Our target is an ankyrin repeat domain-containing protein from Acinetobacter. The site we are looking at spans helices and loops, and it mixes aromatic and aliphatic side chains with charged ones, many of them glutamates.

Here is the target's sequence: MHDASAHGRPILLEYLVNKGADINERGGVLGGNALNEAVKNQHIDIINYLLDLNIEMIIEEPEYNPLFTAIYVGNLTIVKILIFRGIDYKISYTGDYMNNMDAEAFALERREKQIASYLNSLKHKD

And here is the starting design, a minibinder of 79 residues: SSSYLDDEDEKLAEKLADEFADEIIEKYGNQKIEPKELRKIIKPLLKKRGIPEEKFMGYRFLMVPILGKLLRKKRKERQ

Structure prediction before any mutation:
């Protein structure tokens, strides 16, 4: 699952799902799932395929949150896809280097001005 | 800006993740490590390697998922 998603191999990924692979499988002790790998590698067709299968959008940890990963790689198209599909863009994290850090704040930290502006506009509509 | 991770930072983060996985296994063995604990372990290791503090969030963000995979793999190899 993770390798096919990371390398943009939708035919192999579909084959593994048809053979009974668990789409929500997490990688390792701290692992993300295949959605996080597809976002990290910016494979939009695989992202949409996994979301159509109702893969979990992990929000427990920022490092596995696909919205934060999309912001890190700087892909506004993927940010819009995830939000349209219903990810909670208002969740925030607090830790050693994160103080009430939501997606907009992370985008500003990453110098992703376009993404930050888009996320800000969503907050003022609602 | 100095907080951004460039391509060299990303390559170094991957190399350090492999080195940190070995150090964690040596010190902690097969002890289960919660995600919150792993982040606390990484911070002093980054500081020891001379990584600027303004880059710690970026390095941690890249390394935590890599370390999770590496620790799982290395623990399997020991069983």

Every structure we discuss is a computed model, and every effect on binding is an estimate that no experiment has checked.

At the outset, the binder meets the target mainly through its second and third helices. Helix 2 lies against the target's L30, E61, E63 and Y97, while helix 3 reaches across Y64, F68, Y72 and F106. Each mutant is made from the running best and compared with it, and for now that means the starting design.

We begin with F61R, in helix 3. The binder's F61 rests among the target's P62, E63, F68, T69, Y72 and F106. Predicted affinity falls steeply, and the mutant has no reliable placement on the target, so we cannot say what the arginine touches. The likely problem is that a largely nonpolar pocket loses a ring and is offered a charge, which is costly to take out of water.

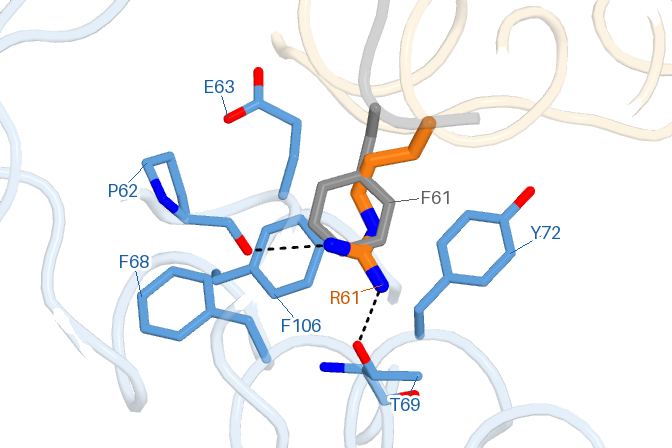
F61R among the target's P62, E63, F68, T69, Y72 and F106, with the old side chain in gray, the new one in orange and target residues in blue. Throughout, dashed lines are the polar contacts of just the one model drawn; the text follows the consensus of the predictions, so the two can differ.

In helix 2, R39W replaces an arginine that forms salt bridges with the target's E61 and E63. This mutant comes out behind in the prediction, and how it would bind is uncertain. Tryptophan offers plenty of surface, but presumably that cannot stand in for a positive charge beside these glutamates.

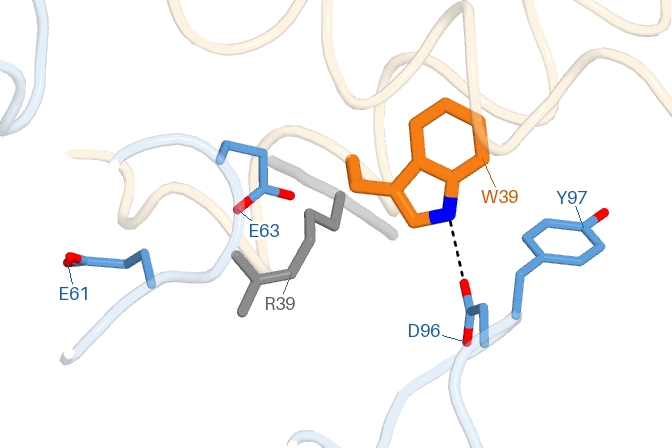
R39W beside the target's E61, E63, D96 and Y97.

E53Y changes a helix 3 glutamate that has no consistent contact with the target. Predicted affinity falls, and no dependable bound arrangement emerges. The contacts do not explain this result.

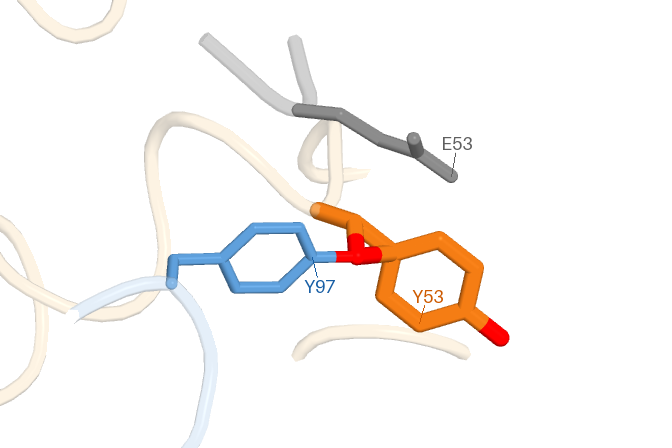
E53Y, shown with the target's Y97.

E53I gives the same position, still without a regular partner on the target, a branched aliphatic side chain. The prediction puts it behind the running best, with its placement in doubt. Both substitutions trade a charge for a more hydrophobic group, so perhaps the glutamate helps the binder's own helix or charge balance.

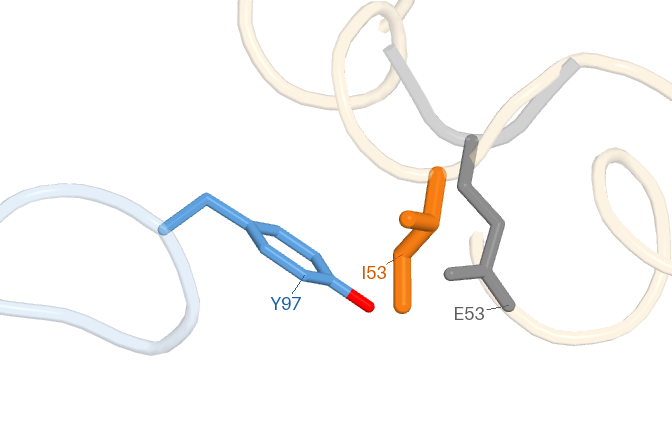
E53I, shown with the target's Y97.

Now consider P35H in helix 2, where the proline leans on the target's L30 and E61. Predicted affinity is essentially unchanged. The histidine keeps E61 and exchanges L30 for Y64. Elsewhere, the binder's K32 settles against the target's V29, and its R72 leaves the target's G28. These gains and losses may simply cancel, and we keep the proline.

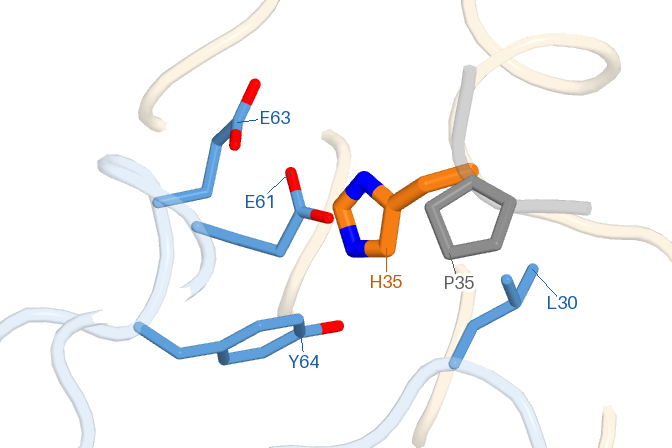
P35H near the target's L30, E61, E63 and Y64.

S1Q takes us to the binder's N-terminal loop, where the serine makes no lasting contact with the target. The mutant comes out level in the prediction. Glutamine finds no partner either, which is probably why so little changes, and the mutation is not kept.

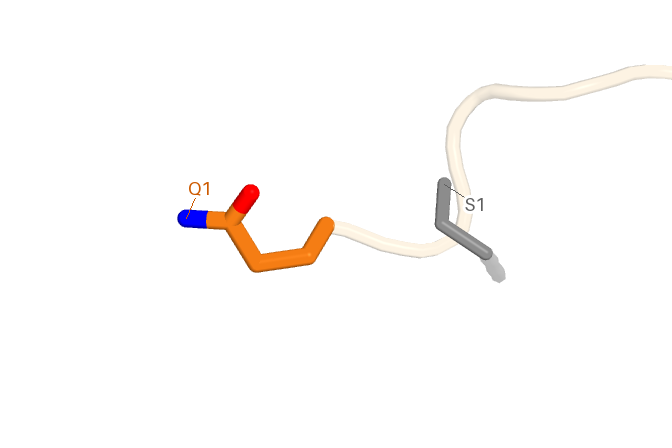
S1Q, with the old binder overlaid on the new pose and no target residue near enough to draw.

Back in helix 3, V64R alters a valine that sits against the target's E63. Here predicted affinity drops, and the model cannot place the binder with any certainty. We might expect arginine to pair with that glutamate, but a salt bridge needs suitable geometry, and this spot may only have room for something compact.

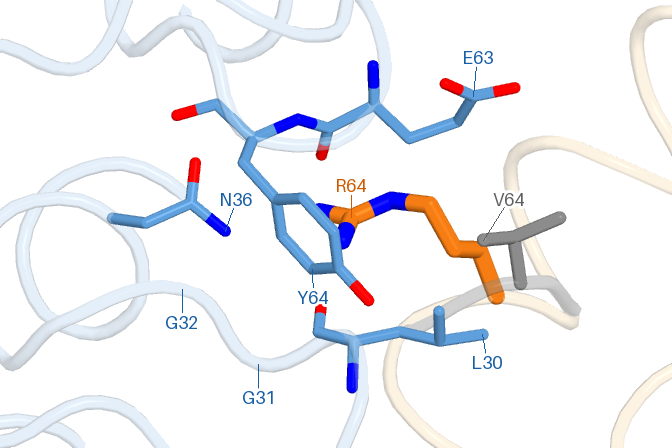
V64R overlaid on the earlier design's pose, with the target's L30, G31, G32, N36, E63 and Y64.

V64E puts the opposite charge in place of that valine, again next to the target's E63. It comes out behind in the prediction, without a trustworthy complex to inspect. Repulsion from E63 could contribute, but since either charge loses ground, the simpler inference is that the position prefers a small, nonpolar side chain.

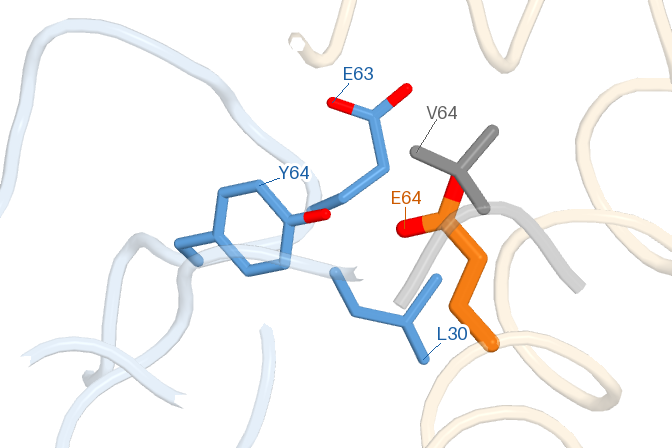
V64E with the target's L30, E63 and Y64.

With F61H we return to the phenylalanine held by the target's P62, E63, F68, T69, Y72 and F106. Predicted affinity declines, and the binding mode is unresolved. Histidine keeps a flat ring, but a smaller and more polar one, which suggests that being aromatic is not enough for this pocket.

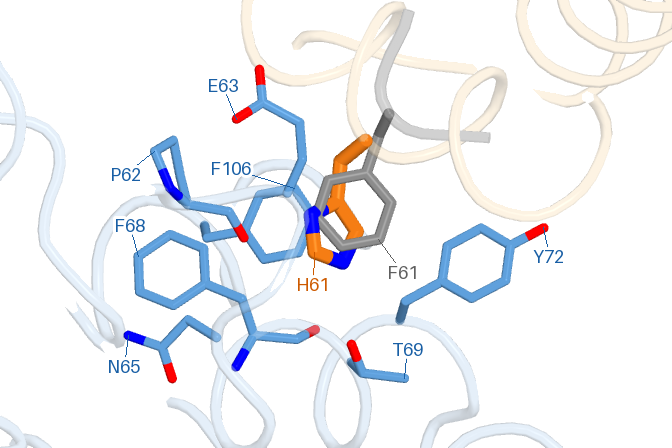
F61H among the target's P62, E63, N65, F68, T69, Y72 and F106.

A turn farther along helix 3, P65K replaces a proline lying against the target's E63 and Y64. The mutant lands far behind in the prediction, and its position on the target is unclear. Proline often strains a helix, so removing one can look attractive. Here, though, its compact ring probably allows a close fit that a long, charged lysine disrupts.

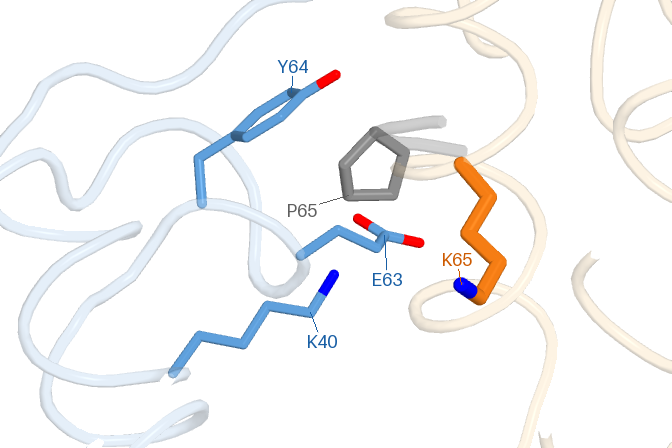
P65K overlaid on the earlier design's pose, with the target's K40, E63 and Y64.

F61M swaps the ring in the pocket around the target's F68, Y72 and F106 for a flexible, nonpolar chain. Predicted affinity falls, with no well-defined complex. So hydrophobic character alone does not seem sufficient either. Taken together, arginine, histidine and methionine suggest that the pocket favors a side chain that is broad, rigid and nonpolar all at once.

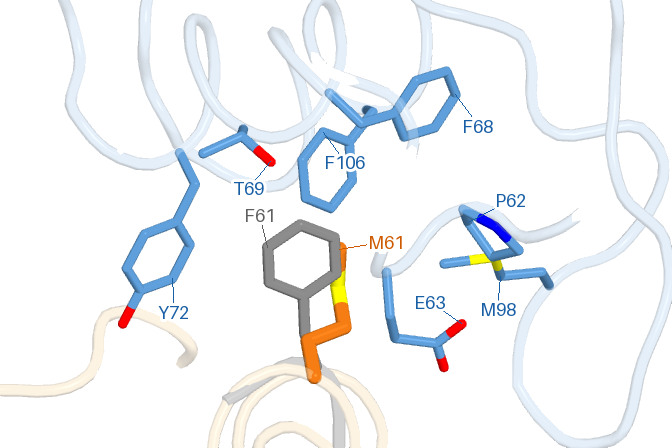
F61M overlaid on the earlier design's pose, with the target's P62, E63, F68, T69, Y72, M98 and F106.

In helix 2, K43R changes a lysine that lies along the target's Y97. The prediction hardly moves. Arginine stays against Y97 and adds a hydrogen bond to it, but such a bond may gain little when it replaces bonds to water. Either long, basic residue appears to serve, and the lysine stays.

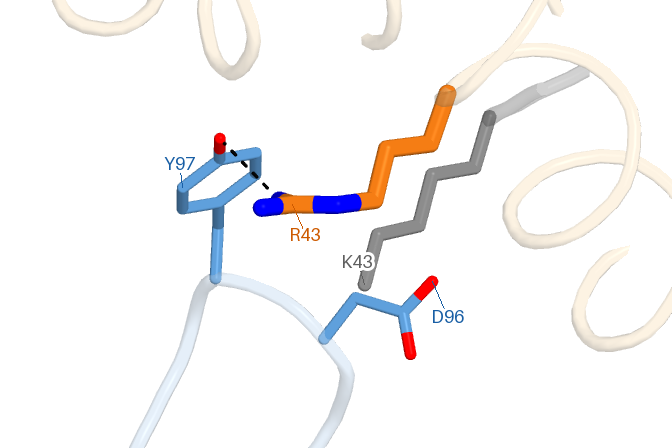
K43R beside the target's D96 and Y97.

R39M revisits the arginine paired with the target's E61 and E63. This mutant trails the running best in the prediction, and its contacts cannot be assigned reliably. Methionine preserves much of the length and flexibility, so, as with tryptophan, the missing charge is the likely cause.

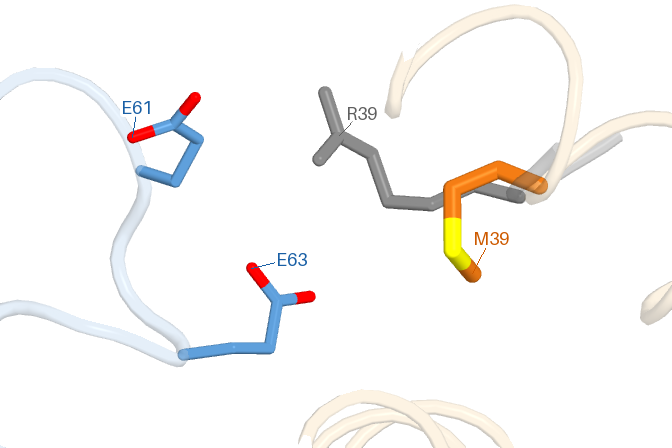
R39M facing the target's E61 and E63.

P35V offers another replacement for the helix 2 proline that touches the target's L30 and E61. Predicted affinity rises, and this mutant becomes the running best. Valine touches those same residues, so the contacts alone do not account for the gain. It may fit them more snugly than proline or the larger histidine does. We carry P35V forward.

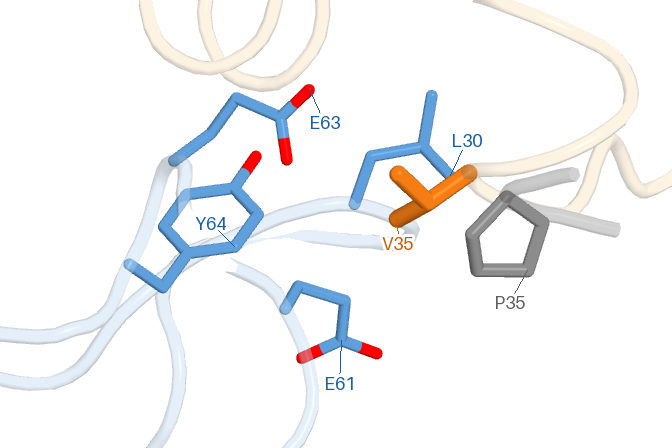
P35V near the target's L30, E61, E63 and Y64.

On that background, S1Y changes the terminal serine, which has no settled contact with the target. The mutant comes out behind in the prediction. The tyrosine only grazes the target's E109, which leaves the loss unexplained, particularly since glutamine here makes no real difference.

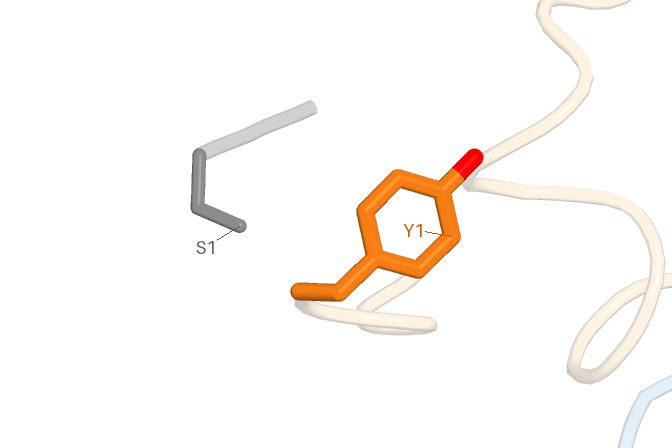
S1Y, with the old binder overlaid on the new pose and no target residue within drawing range.

K32Q sits in the binder loop before helix 2, where the lysine just brushes the target's V29. Predicted affinity holds about steady. Glutamine makes the same glancing contact, so the charge probably contributes little here, and the running best stands.

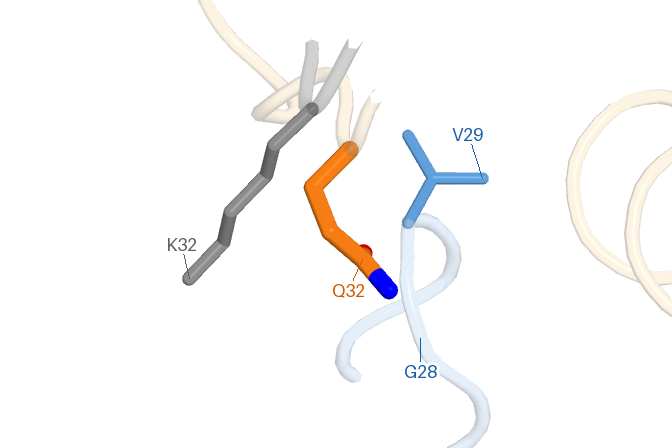
K32Q next to the target's G28 and V29.

G58F adds a side chain in helix 3, where glycine makes no consistent contact with the target. The mutant comes out far ahead in the prediction and takes over as the running best. The new ring nestles against the target's Y72, F106, E109 and R110. The binder's L5 also gains a backbone hydrogen bond to the target's R110, while its M57 loses touch with the target's F106. The ring plausibly fills a vacant space, meeting aromatic neighbors and the nonpolar stems of charged ones.

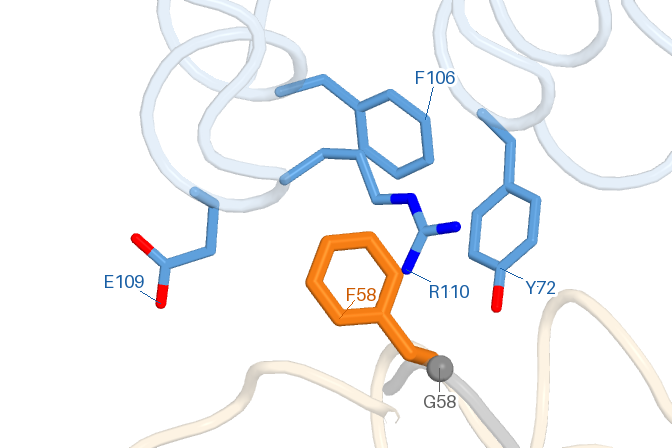
G58F with the target's Y72, F106, E109 and R110.

With both mutations in place, F56Y adds a hydroxyl to a helix 3 ring that rests on the target's Y97. The prediction is roughly a tie. Tyrosine rests on Y97 too, suggesting that the ring provides the contact and the hydroxyl adds little. We keep the phenylalanine.

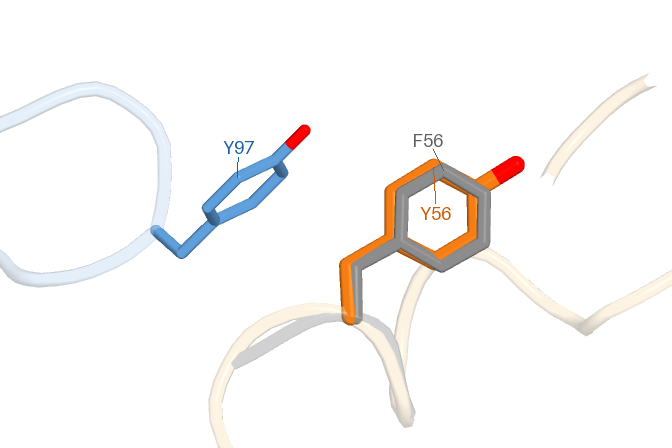
F56Y beside the target's Y97.

That leaves P35V+G58F as the best design overall, far ahead of the start in the prediction and with a confidently modeled interface.

Its sequence is: SSSYLDDEDEKLAEKLADEFADEIIEKYGNQKIEVKELRKIIKPLLKKRGIPEEKFMFYRFLMVPILGKLLRKKRKERQ

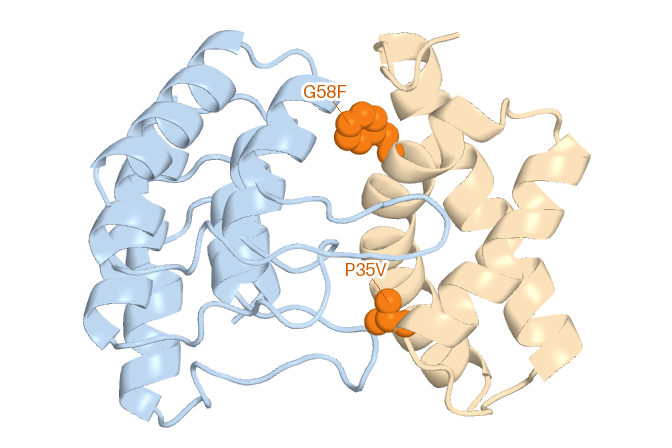
The whole final complex, with the target in pale blue, the binder in pale orange and the side chains of P35V+G58F as orange spheres.

So what does this target want from a binder? Above all, the predictions favor large, nonpolar rings on helix 3 against the target's Y72 and F106. The binder's F61 occupies the pocket these residues form with F68, and its F58 extends the packing toward the target's E109 and R110. Nearby, binder position 56 accepts either phenylalanine or tyrosine against the target's Y97.

Along the target's acidic loop, the predictions favor arginine at binder position 39, paired with the target's E61 and E63, and compact, nonpolar side chains around it: valine at binder positions 35 and 64, and proline at 65. Lysine and arginine do about equally well at binder position 43.

They disfavor removing the charge at binder position 39, replacing F61 with something polar or flexible, and placing charged side chains at 64 or 65, however inviting the target's E63 looks. Away from the main contacts, the changes tried at binder positions 1 and 32 bring no predicted gain, and tyrosine at 1 or a more hydrophobic residue in place of E53 lowers predicted affinity. Added bulk appears to pay where this target offers both room for it and a matching surface.